Biochemist: Which surface of the target, a glutaredoxin from a Cytophagales bacterium, does this minibinder cover? These are the sequences.

Target: MKFHPNELFFIYDASSTYSRQTLAYAYTFTKHVQAHEVQKDPFTTTLWREILNRLNCSAKDLLNRAHKDYQGVIAGGSYDEEAWLHILTHNAHLIRYPIAIFGKKAVLCKSPTDIQKLRPAKPKVETQWA

Starting binder: NDERDEEFNERMERAILELLQDILRALDGGDVSEDELRHQATILASVYAYVRRQGDVPPSLIRLILEVLRKVVRSLRRAAASSQ

Predicted structure:
Amino acid sequence: MKFHPNELFFIYDASSTYSRQTLAYAYTFTKHVQAHEVQKDPFTTTLWREILNRLNCSAKDLLNRAHKDYQGVIAGGSYDEEAWLHILTHNAHLIRYPIAIFGKKAVLCKSPTDIQKLRPAKPKVETQWA
Amino acid sequence: NDERDEEFNERMERAILELLQDILRALDGGDVSEDELRHQATILASVYAYVRRQGDVPPSLIRLILEVLRKVVRSLRRAAASSQ
């Protein structure tokens, strides 16, 4: 699996209502959407590291601490950065928010419209007639 | 090509239908915050504007999106009036 510069690479938990709302919005961003359900498309630690580098965040920051599987298996432990990456890789269904990657940028979709941050900055005045 | 466009349209339409279903269930539950209603309205307005421009989306789906958007806006007005 690899990022393509003209495709929206979208990572989500299909059991999440919020994530499905975000996916519906993602289809309005581009026709070239590569959507990956975390339960169906396991990623390598290498791919997750590349995602985290684009997001500029830690693996721990992606995880939903309120999730039953987090509370039952992960909570209360002490882990270093490499251990958190392995936890994420093997428990990707624990991600809290969808992740969108377009070009060299990535965004954590804390709001469904956060995907718009992947677009180039536009002039202050935008025209609808051209 | 046409096959890829059809596959995209099917996935898009399915995602839109799930969105509408999720929103309607949330409205029936009555626990939707003003902020969530604003997000739903933003998404629905964006989806509506997009599908209207595409020309290859069933008119019945476009009407359903608009109907749900109207319900969200009505709920947002009520939430804004009572959010203090």
């Amino acid at each position: 699996m690899k990022f393509h510069p003209n495709e929206l690479f979208f990572i989500y938990d299909a059991s999440s209502t919020y994530s499905r709302q975000t996916l519906a919005y993602a289809y309005t961003f581009t026709k070239h959407v590569q959507a990956h359900e975390v339960q169906k498309d396991p990623f390598t630690t290498t791919l997750w590291r590349e995602i985290l580098n684009r997001l500029n965040c830690s693996a721990k920051d992606l995880l939903n601490r309120a999730h039953k599987d987090y509370q039952g298996v992960i909570a209360g432990g002490s882990y270093d950065e490499e251990a958190w990456l392995h936890i994420l890789t093997h428990n990707a269904h624990l991600i809290r928010y969808p992740i969108a990657i377009f070009g060299k940028k990535a965004v954590l979709c804390k709001s469904p419209t956060d995907i718009q941050k992947l677009r180039p900055a536009k002039p202050k005045v935008e025209t609808q007639w051209a | 090509n046409d096959e890829r466009d059809e596959e995209f349209n099917e996935r898009m339409e399915r995602a839109i239908l799930e969105l509408l279903q999720d929103i309607l269930r949330a409205l029936d539950g009555g626990d939707v915050s003003e902020d969530e209603l604003r997000h739903q309205a933003t998404i629905l307005a964006s989806v509506y504007a997009y599908v209207r421009r595409q020309g290859d989306v069933p008119p019945s789906l476009i009407r359903l999106i608009l109907e749900v958007l109207r319900k969200v806006v009505r709920s947002l007005r009520r939430a804004a009036a009572s959010s203090q």

Structural biologist: Mostly one helical stretch, from the target's Thr17 to Thr28, plus its Lys31 in a loop and Pro112 in another helix. The binder's first helix lies along the target's Arg20, Ala24 and Tyr27, while its second meets the target's Tyr25, Thr28 and Pro112. All the structures and outcomes here are computational predictions about the interface, not measurements.

Biochemist: The binder's Gln54, in helix 2, only grazes the target's Lys31. Frankly, is Gln54Leu bad news for binding?

Structural biologist: No, the prediction is neutral, so the parent sequence stays. Leu54 makes no lasting contact, although the binder's Glu18 now rests against the target's Arg20. Position 54 seems too peripheral to matter much.

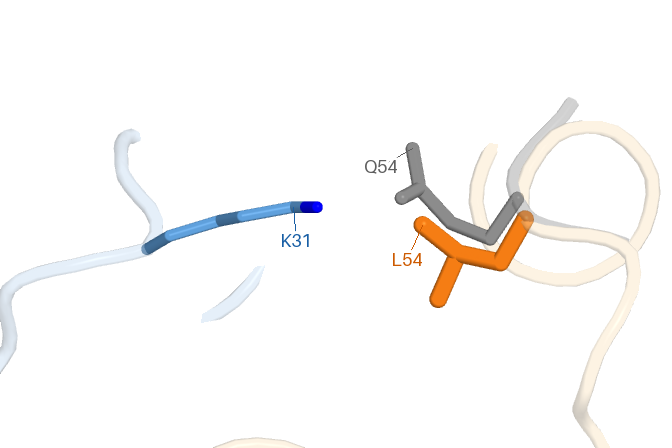
Gln54Leu beside the target's Lys31, with the old side chain gray, the new one orange and target residues blue. Here and below, any dashes link polar atoms that lie close in one sampled model; the text goes by what most predictions agree on, which may be fewer bonds.

Biochemist: Arg11, in helix 1, lies against the target's Tyr27. Does Arg11Tyr improve binding over the parent sequence?

Structural biologist: No, predicted binding declines, and the binder cannot be placed reliably. A stiff, neutral ring may be a poor substitute for a flexible cation beside an aromatic residue.

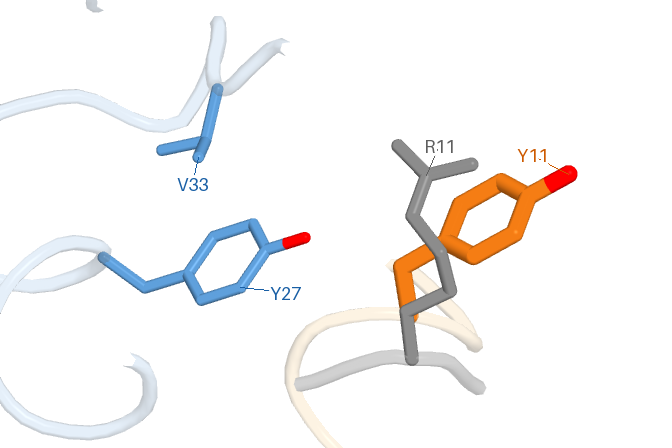
Arg11Tyr with the target's Tyr27 and Val33.

Biochemist: Asp22 touches the target's Thr17 and forms a salt bridge with its Arg20. Would Asp22Glu bind better or worse?

Structural biologist: Worse, by prediction, with no dependable binding geometry. The charge is unchanged, so I suspect the extra methylene carries the carboxylate past its best position.

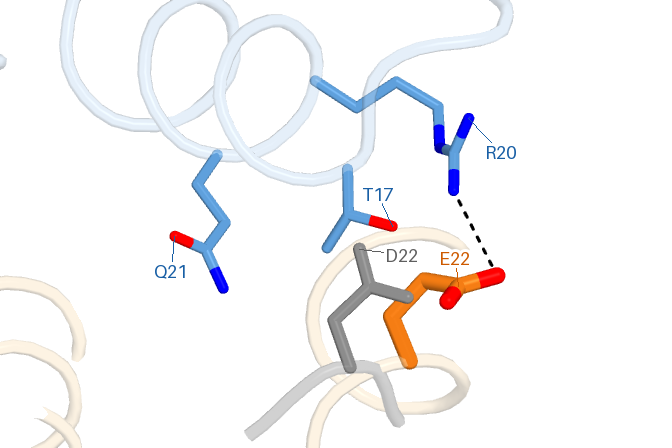
Asp22Glu with the target's Thr17, Arg20 and Gln21.

Biochemist: Could Asp22Asn/Val47Thr/Tyr50Arg give a tighter hold? Besides that salt bridge, it involves two helix 2 residues resting on the target's Thr28.

Structural biologist: No, a looser hold is expected, and the placement is uncertain. The candidate removes an acid and makes a hydrophobic patch more polar, but those effects can't be separated.

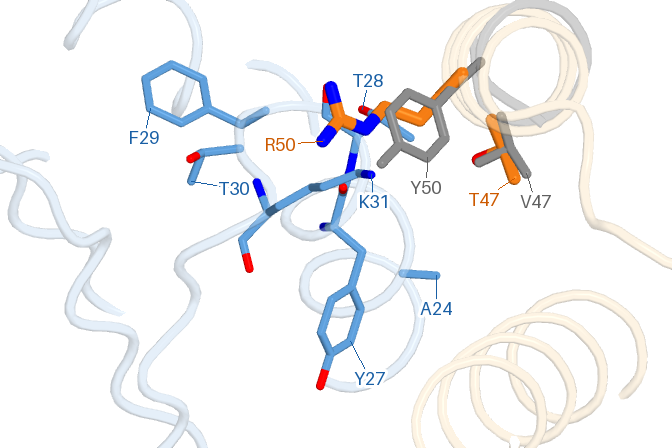
Tyr50Arg and Val47Thr, overlaid on the parent's pose, near the target's Tyr27, Thr28 and Lys31.

Biochemist: Gln40, in helix 2, brushes the target's Gln21. Does Gln40Ile hurt?

Structural biologist: Yes, modelled binding suffers, and no convincing complex emerges. Perhaps a branched hydrocarbon is a poor neighbour for that amide, though such a faint original contact explains little.

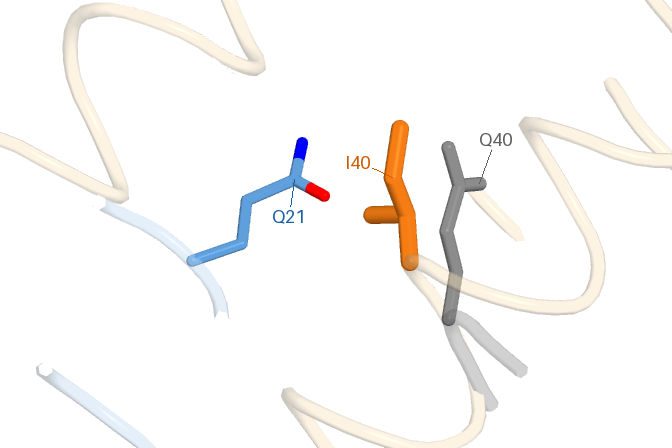
Gln40Ile beside the target's Gln21.

Biochemist: The binder's Arg11, Met12 and Ala15 all meet the target's Tyr27, and Ala15 also meets its Ala24. Is Arg11Asn/Met12His/Ala15Gly an improvement?

Structural biologist: No, computed binding falls and the pose is unreliable. The packing around Tyr27 is probably thinned, and glycine tends to destabilize helices, but no single mutation can be blamed.

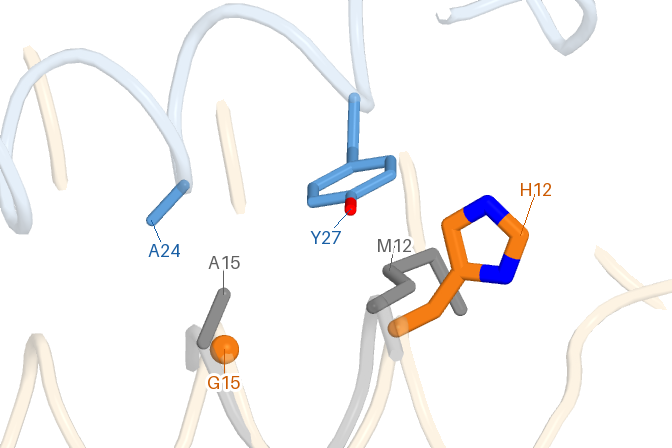
Met12His and Ala15Gly, superimposed on the parent's pose, with the target's Ala24 and Tyr27.

Biochemist: Glu18, in helix 1, makes another salt bridge to the target's Arg20. Is Glu18Ile better or worse?

Structural biologist: It is predicted to bind better, and becomes the parent sequence. Ile18 lies against Arg20. Arginine has a hydrocarbon stem as well as a charge, and covering it may be worth more than a second ion pair when the binder's Asp22 already supplies one.

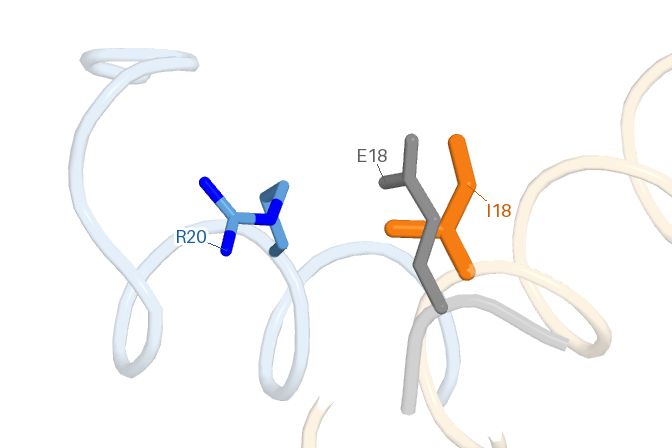
Glu18Ile against the target's Arg20.

Biochemist: Phe8, in helix 1, contacts the target's Tyr27, Thr30 and Lys31. Arg11 still meets Tyr27, and Gln54 skims Lys31. Could Phe8Tyr/Arg11Tyr/Gln54Met tighten the hold?

Structural biologist: No, the predicted hold is far looser, with no trustworthy pose. Arg11Tyr is unfavorable alone, so it is a suspect, though the other two may contribute.

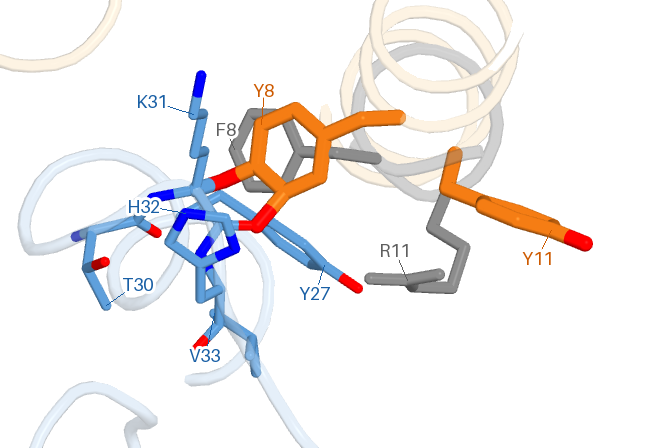
Phe8Tyr and Arg11Tyr near the target's Tyr27 and its residues Thr30 to Val33.

Biochemist: Is Arg11Met, which puts a flexible, neutral chain beside the target's Tyr27, bad news?

Structural biologist: Yes, binding is expected to suffer, and the binder's position is again unclear. Length and flexibility seem insufficient, which suggests that the positive charge matters.

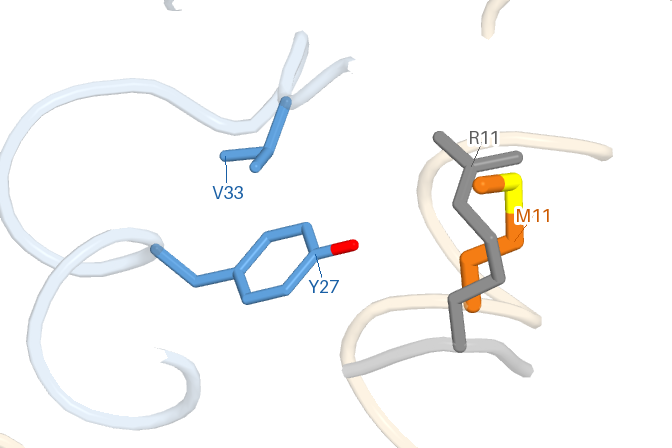
Arg11Met with the target's Tyr27 and Val33.

Biochemist: His39, in helix 2, hardly reaches the target's Ser111 and Pro112. Does His39Val improve on the parent sequence?

Structural biologist: Yes, predicted binding improves greatly, and the mutation is kept. Val39 sits against Pro112, while the binder's Phe8 picks up the target's Val33 and its Ile43 engages the target's Tyr25. A compact hydrophobic group probably suits proline's nonpolar ring and lets the helix settle.

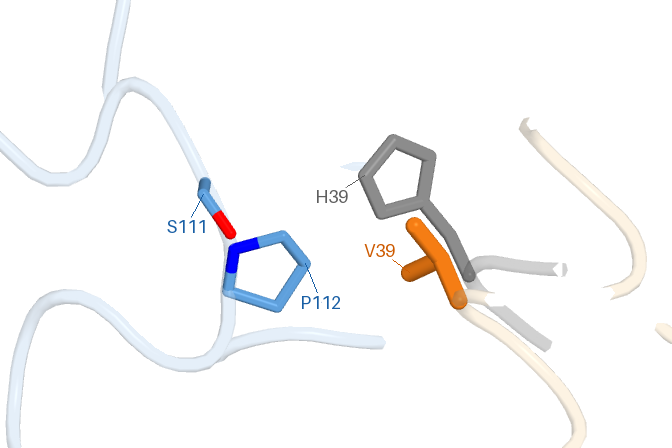
His39Val beside the target's Ser111 and Pro112.

Biochemist: With Val39 in place, Arg11 still leans on the target's Tyr27. Would Arg11Tyr now bind better or worse?

Structural biologist: Far worse in the prediction, without a credible pose. The gain on helix 2 does not appear to make tyrosine acceptable here.

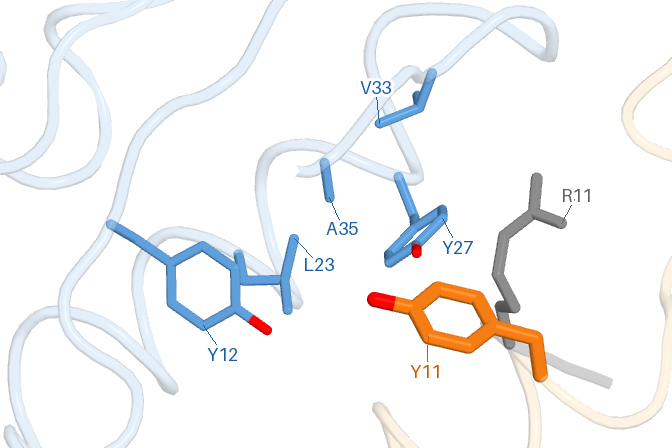
Arg11Tyr, laid onto the parent's pose, near the target's Leu23, Tyr27 and Val33.

Biochemist: Phe8 now touches the target's Tyr27, Lys31 and Val33, Asp22 its Thr17 and Arg20, and Tyr50 its Thr28. Could Phe8Met/Asp22Asn/Tyr50Phe grip more tightly?

Structural biologist: No, the modelled grip is much looser. Met8 meets the target's Lys31 and His32, Phe50 meets its Tyr27 and Thr28, and Asn22 scarcely reaches its Arg20. The binder's Asn9 gains a hydrogen bond to Lys31, while its Arg11 loses its packing on Tyr27. The missing salt bridge is a plausible cause, but it isn't isolated.

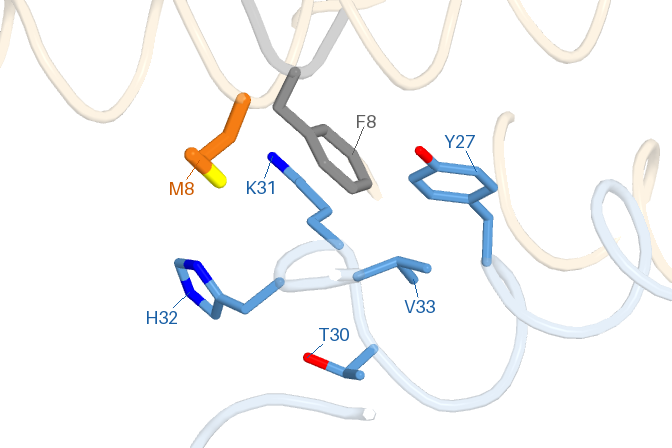
Phe8Met near the target's Tyr27, Lys31, His32 and Val33.

Biochemist: Ile43, in helix 2, sits among the target's Gln21, Tyr25 and Pro112. Is Ile43Tyr harmful?

Structural biologist: Yes, predicted binding suffers badly, and no reliable arrangement appears. The space between those residues is probably too small for an aromatic ring.

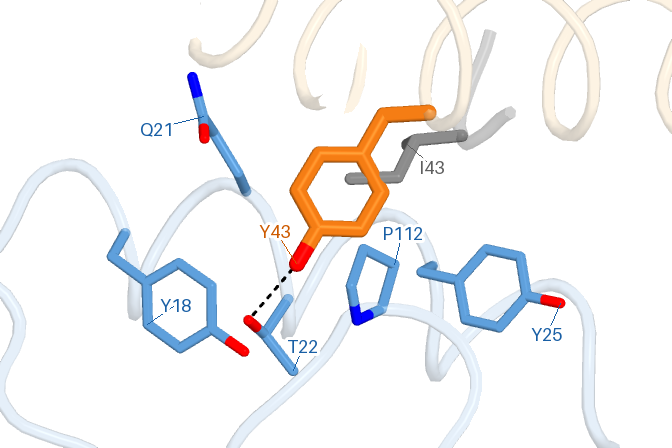
Ile43Tyr among the target's Tyr18, Gln21, Tyr25 and Pro112.

Biochemist: Phe8Ser replaces the ring that contacts the target's Tyr27, Lys31 and Val33. Does binding improve?

Structural biologist: Yes, computed binding improves, making this the parent sequence. Ser8 keeps Lys31 and hydrogen bonds to the target's His32. As in the Met8 candidate, the binder's Asn9 bonds to Lys31 and its Arg11 eases off Tyr27, so those shifts alone don't explain the gain. A small polar residue may simply suit this loop.

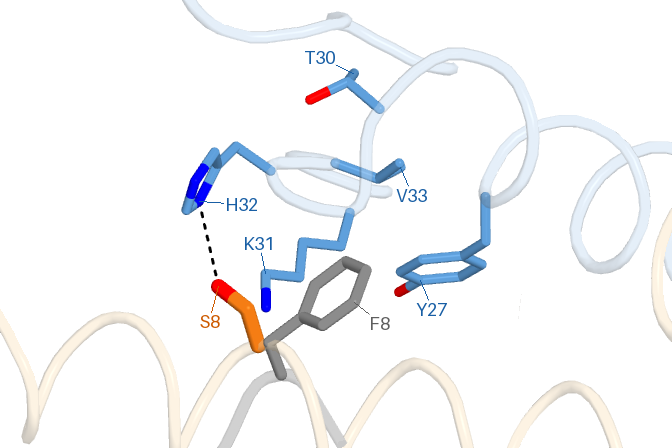
Phe8Ser near the target's Tyr27, Lys31, His32 and Val33.

Biochemist: Ile18 rests on the target's Arg20. Would its isomer, in Ile18Leu, do better or worse?

Structural biologist: The prediction is worse. Leu18 makes only glancing contact with Arg20, so the position of the branch seems to count, beyond hydrophobicity alone.

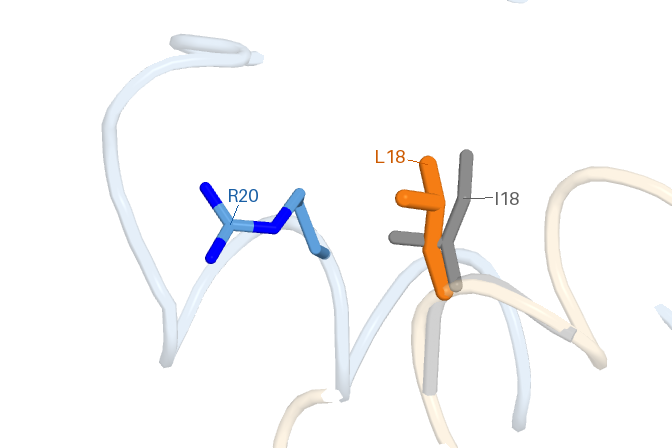
Ile18Leu beside the target's Arg20.

Biochemist: Glu10 has no persistent target contact, Arg11 now just brushes the target's Tyr27 and Val33, and Ile43 touches its Gln21 and Pro112. Could Glu10Arg/Arg11Lys/Ile43Val strengthen the hold?

Structural biologist: Yes, a tighter hold is predicted, and all three carry forward. Arg10 makes no steady contact, Lys11 stays positive and grazes Tyr27, and Val43 adds the target's Tyr25 to Gln21 and Pro112. Valine may nestle in more closely, but the credit belongs to the set.

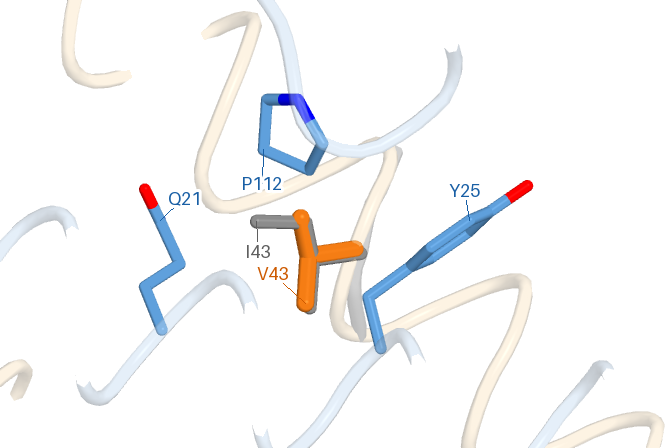
Ile43Val with the target's Gln21, Tyr25 and Pro112.

Biochemist: Ser46, in helix 2, lies against the target's Tyr25. Is Ser46Ile bad for binding?

Structural biologist: Yes, expected binding drops sharply. Ile46 still touches Tyr25, and the binder's Ala15 gains the target's Ala24, so the contacts don't explain it. Crowding is one possibility.

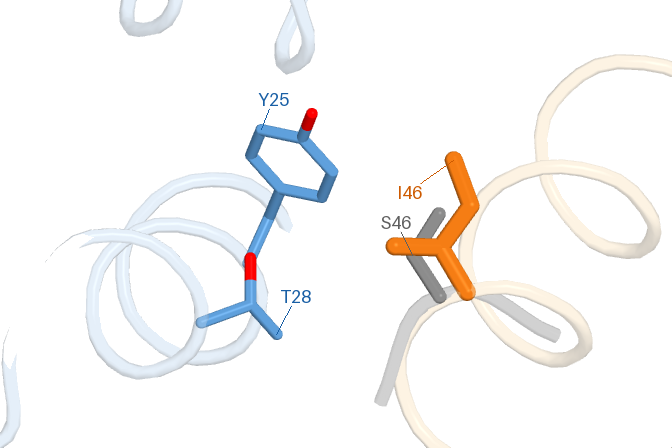
Ser46Ile near the target's Tyr25 and Thr28.

Biochemist: Tyr50 covers the target's Thr28. Does Tyr50Leu bind any better than the parent sequence?

Structural biologist: No, predicted binding is on a par, and Tyr50 stays. Leu50 reaches the target's Tyr27 and Thr28, while the binder's Ser8 loses its packing on the target's Lys31. Neither the ring nor the hydroxyl seems essential.

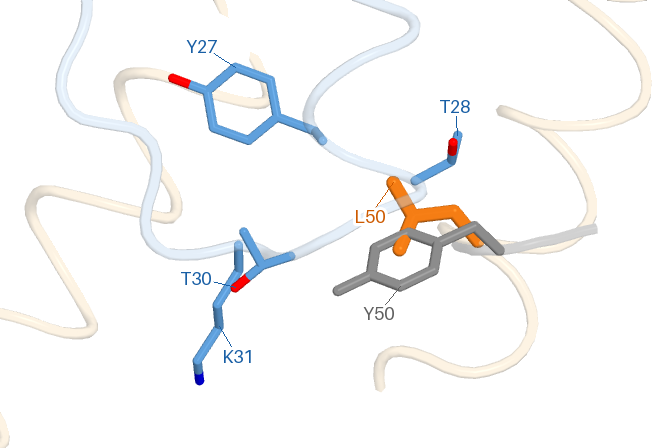
Tyr50Leu near the target's Tyr27, Thr28 and Lys31.

Biochemist: Leu19 contacts the target's Gln21 and Ala24, Gln40 skims that same Gln21, and Leu76, in helix 3, has no steady target contact. Is Leu19Ala/Gln40Ser/Leu76Phe better or worse?

Structural biologist: Better, as modelled, and all three are kept. Ala19 retains Gln21, Ser40 hydrogen bonds to it, and Phe76 stays off the interface. The binder's Ala15, Ile23 and Val39 gain the target's Ala24, Gln21 and Tyr18, respectively. Smaller side chains may allow a closer approach, though no mutation is tested separately.

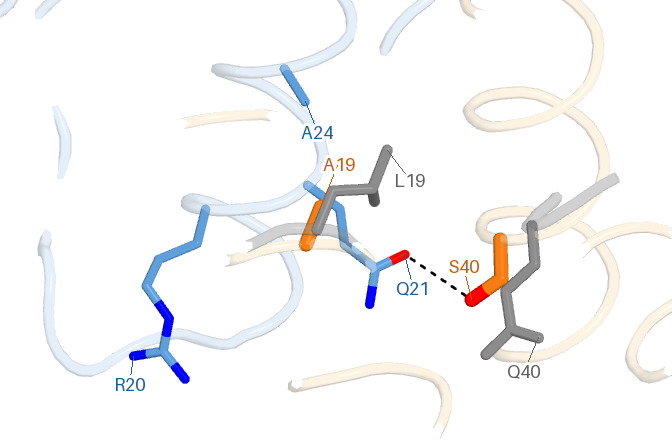
Leu19Ala and Gln40Ser with the target's Arg20, Gln21 and Ala24.

Biochemist: Which design is best overall?

Structural biologist: That one, combining Phe8Ser/Glu10Arg/Arg11Lys/Glu18Ile/Leu19Ala/His39Val/Gln40Ser/Ile43Val/Leu76Phe. It is predicted to bind far better than the start, through a confidently modelled interface. There the binder's Arg4 forms a salt bridge with the target's Glu7 and rests on its His32, while Ser8 touches the target's Lys31 without the earlier hydrogen bond to His32.

Final binder: NDERDEESNRKMERAILIALQDILRALDGGDVSEDELRVSATVLASVYAYVRRQGDVPPSLIRLILEVLRKVVRSFRRAAASSQ

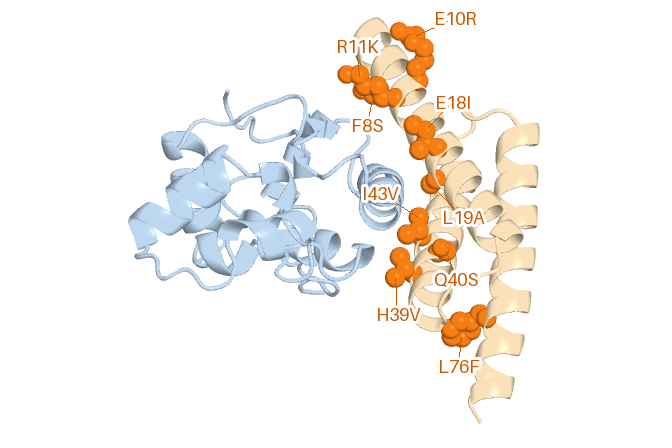
The final complex, with the target pale blue, the binder pale orange and side chains that differ from the start as orange spheres.

Biochemist: So what does this target want from a binder?

Structural biologist: On helix 1, the predictions favor aspartate at 22 and isoleucine at 18, offering the target's Arg20 both a countercharge and nonpolar cover. They favor a positive residue at 11, alongside Met12 and Ala15, around the target's Tyr27, and a small polar residue at 8 by its Lys31.

On helix 2, they favor compact hydrophobic residues at 39 and 43 against the target's Pro112, serine at 46 against its Tyr25, and tyrosine or leucine at 50 over its Thr28. Alanine at 19 and serine at 40 appear to suit the target's Gln21, though that evidence comes from a combination.

They disfavor tyrosine or methionine at 11, leucine at 18, glutamate at 22, isoleucine at 40 or 46, and tyrosine at 43. On this surface, a close fit from modest side chains is generally predicted to serve better than added bulk.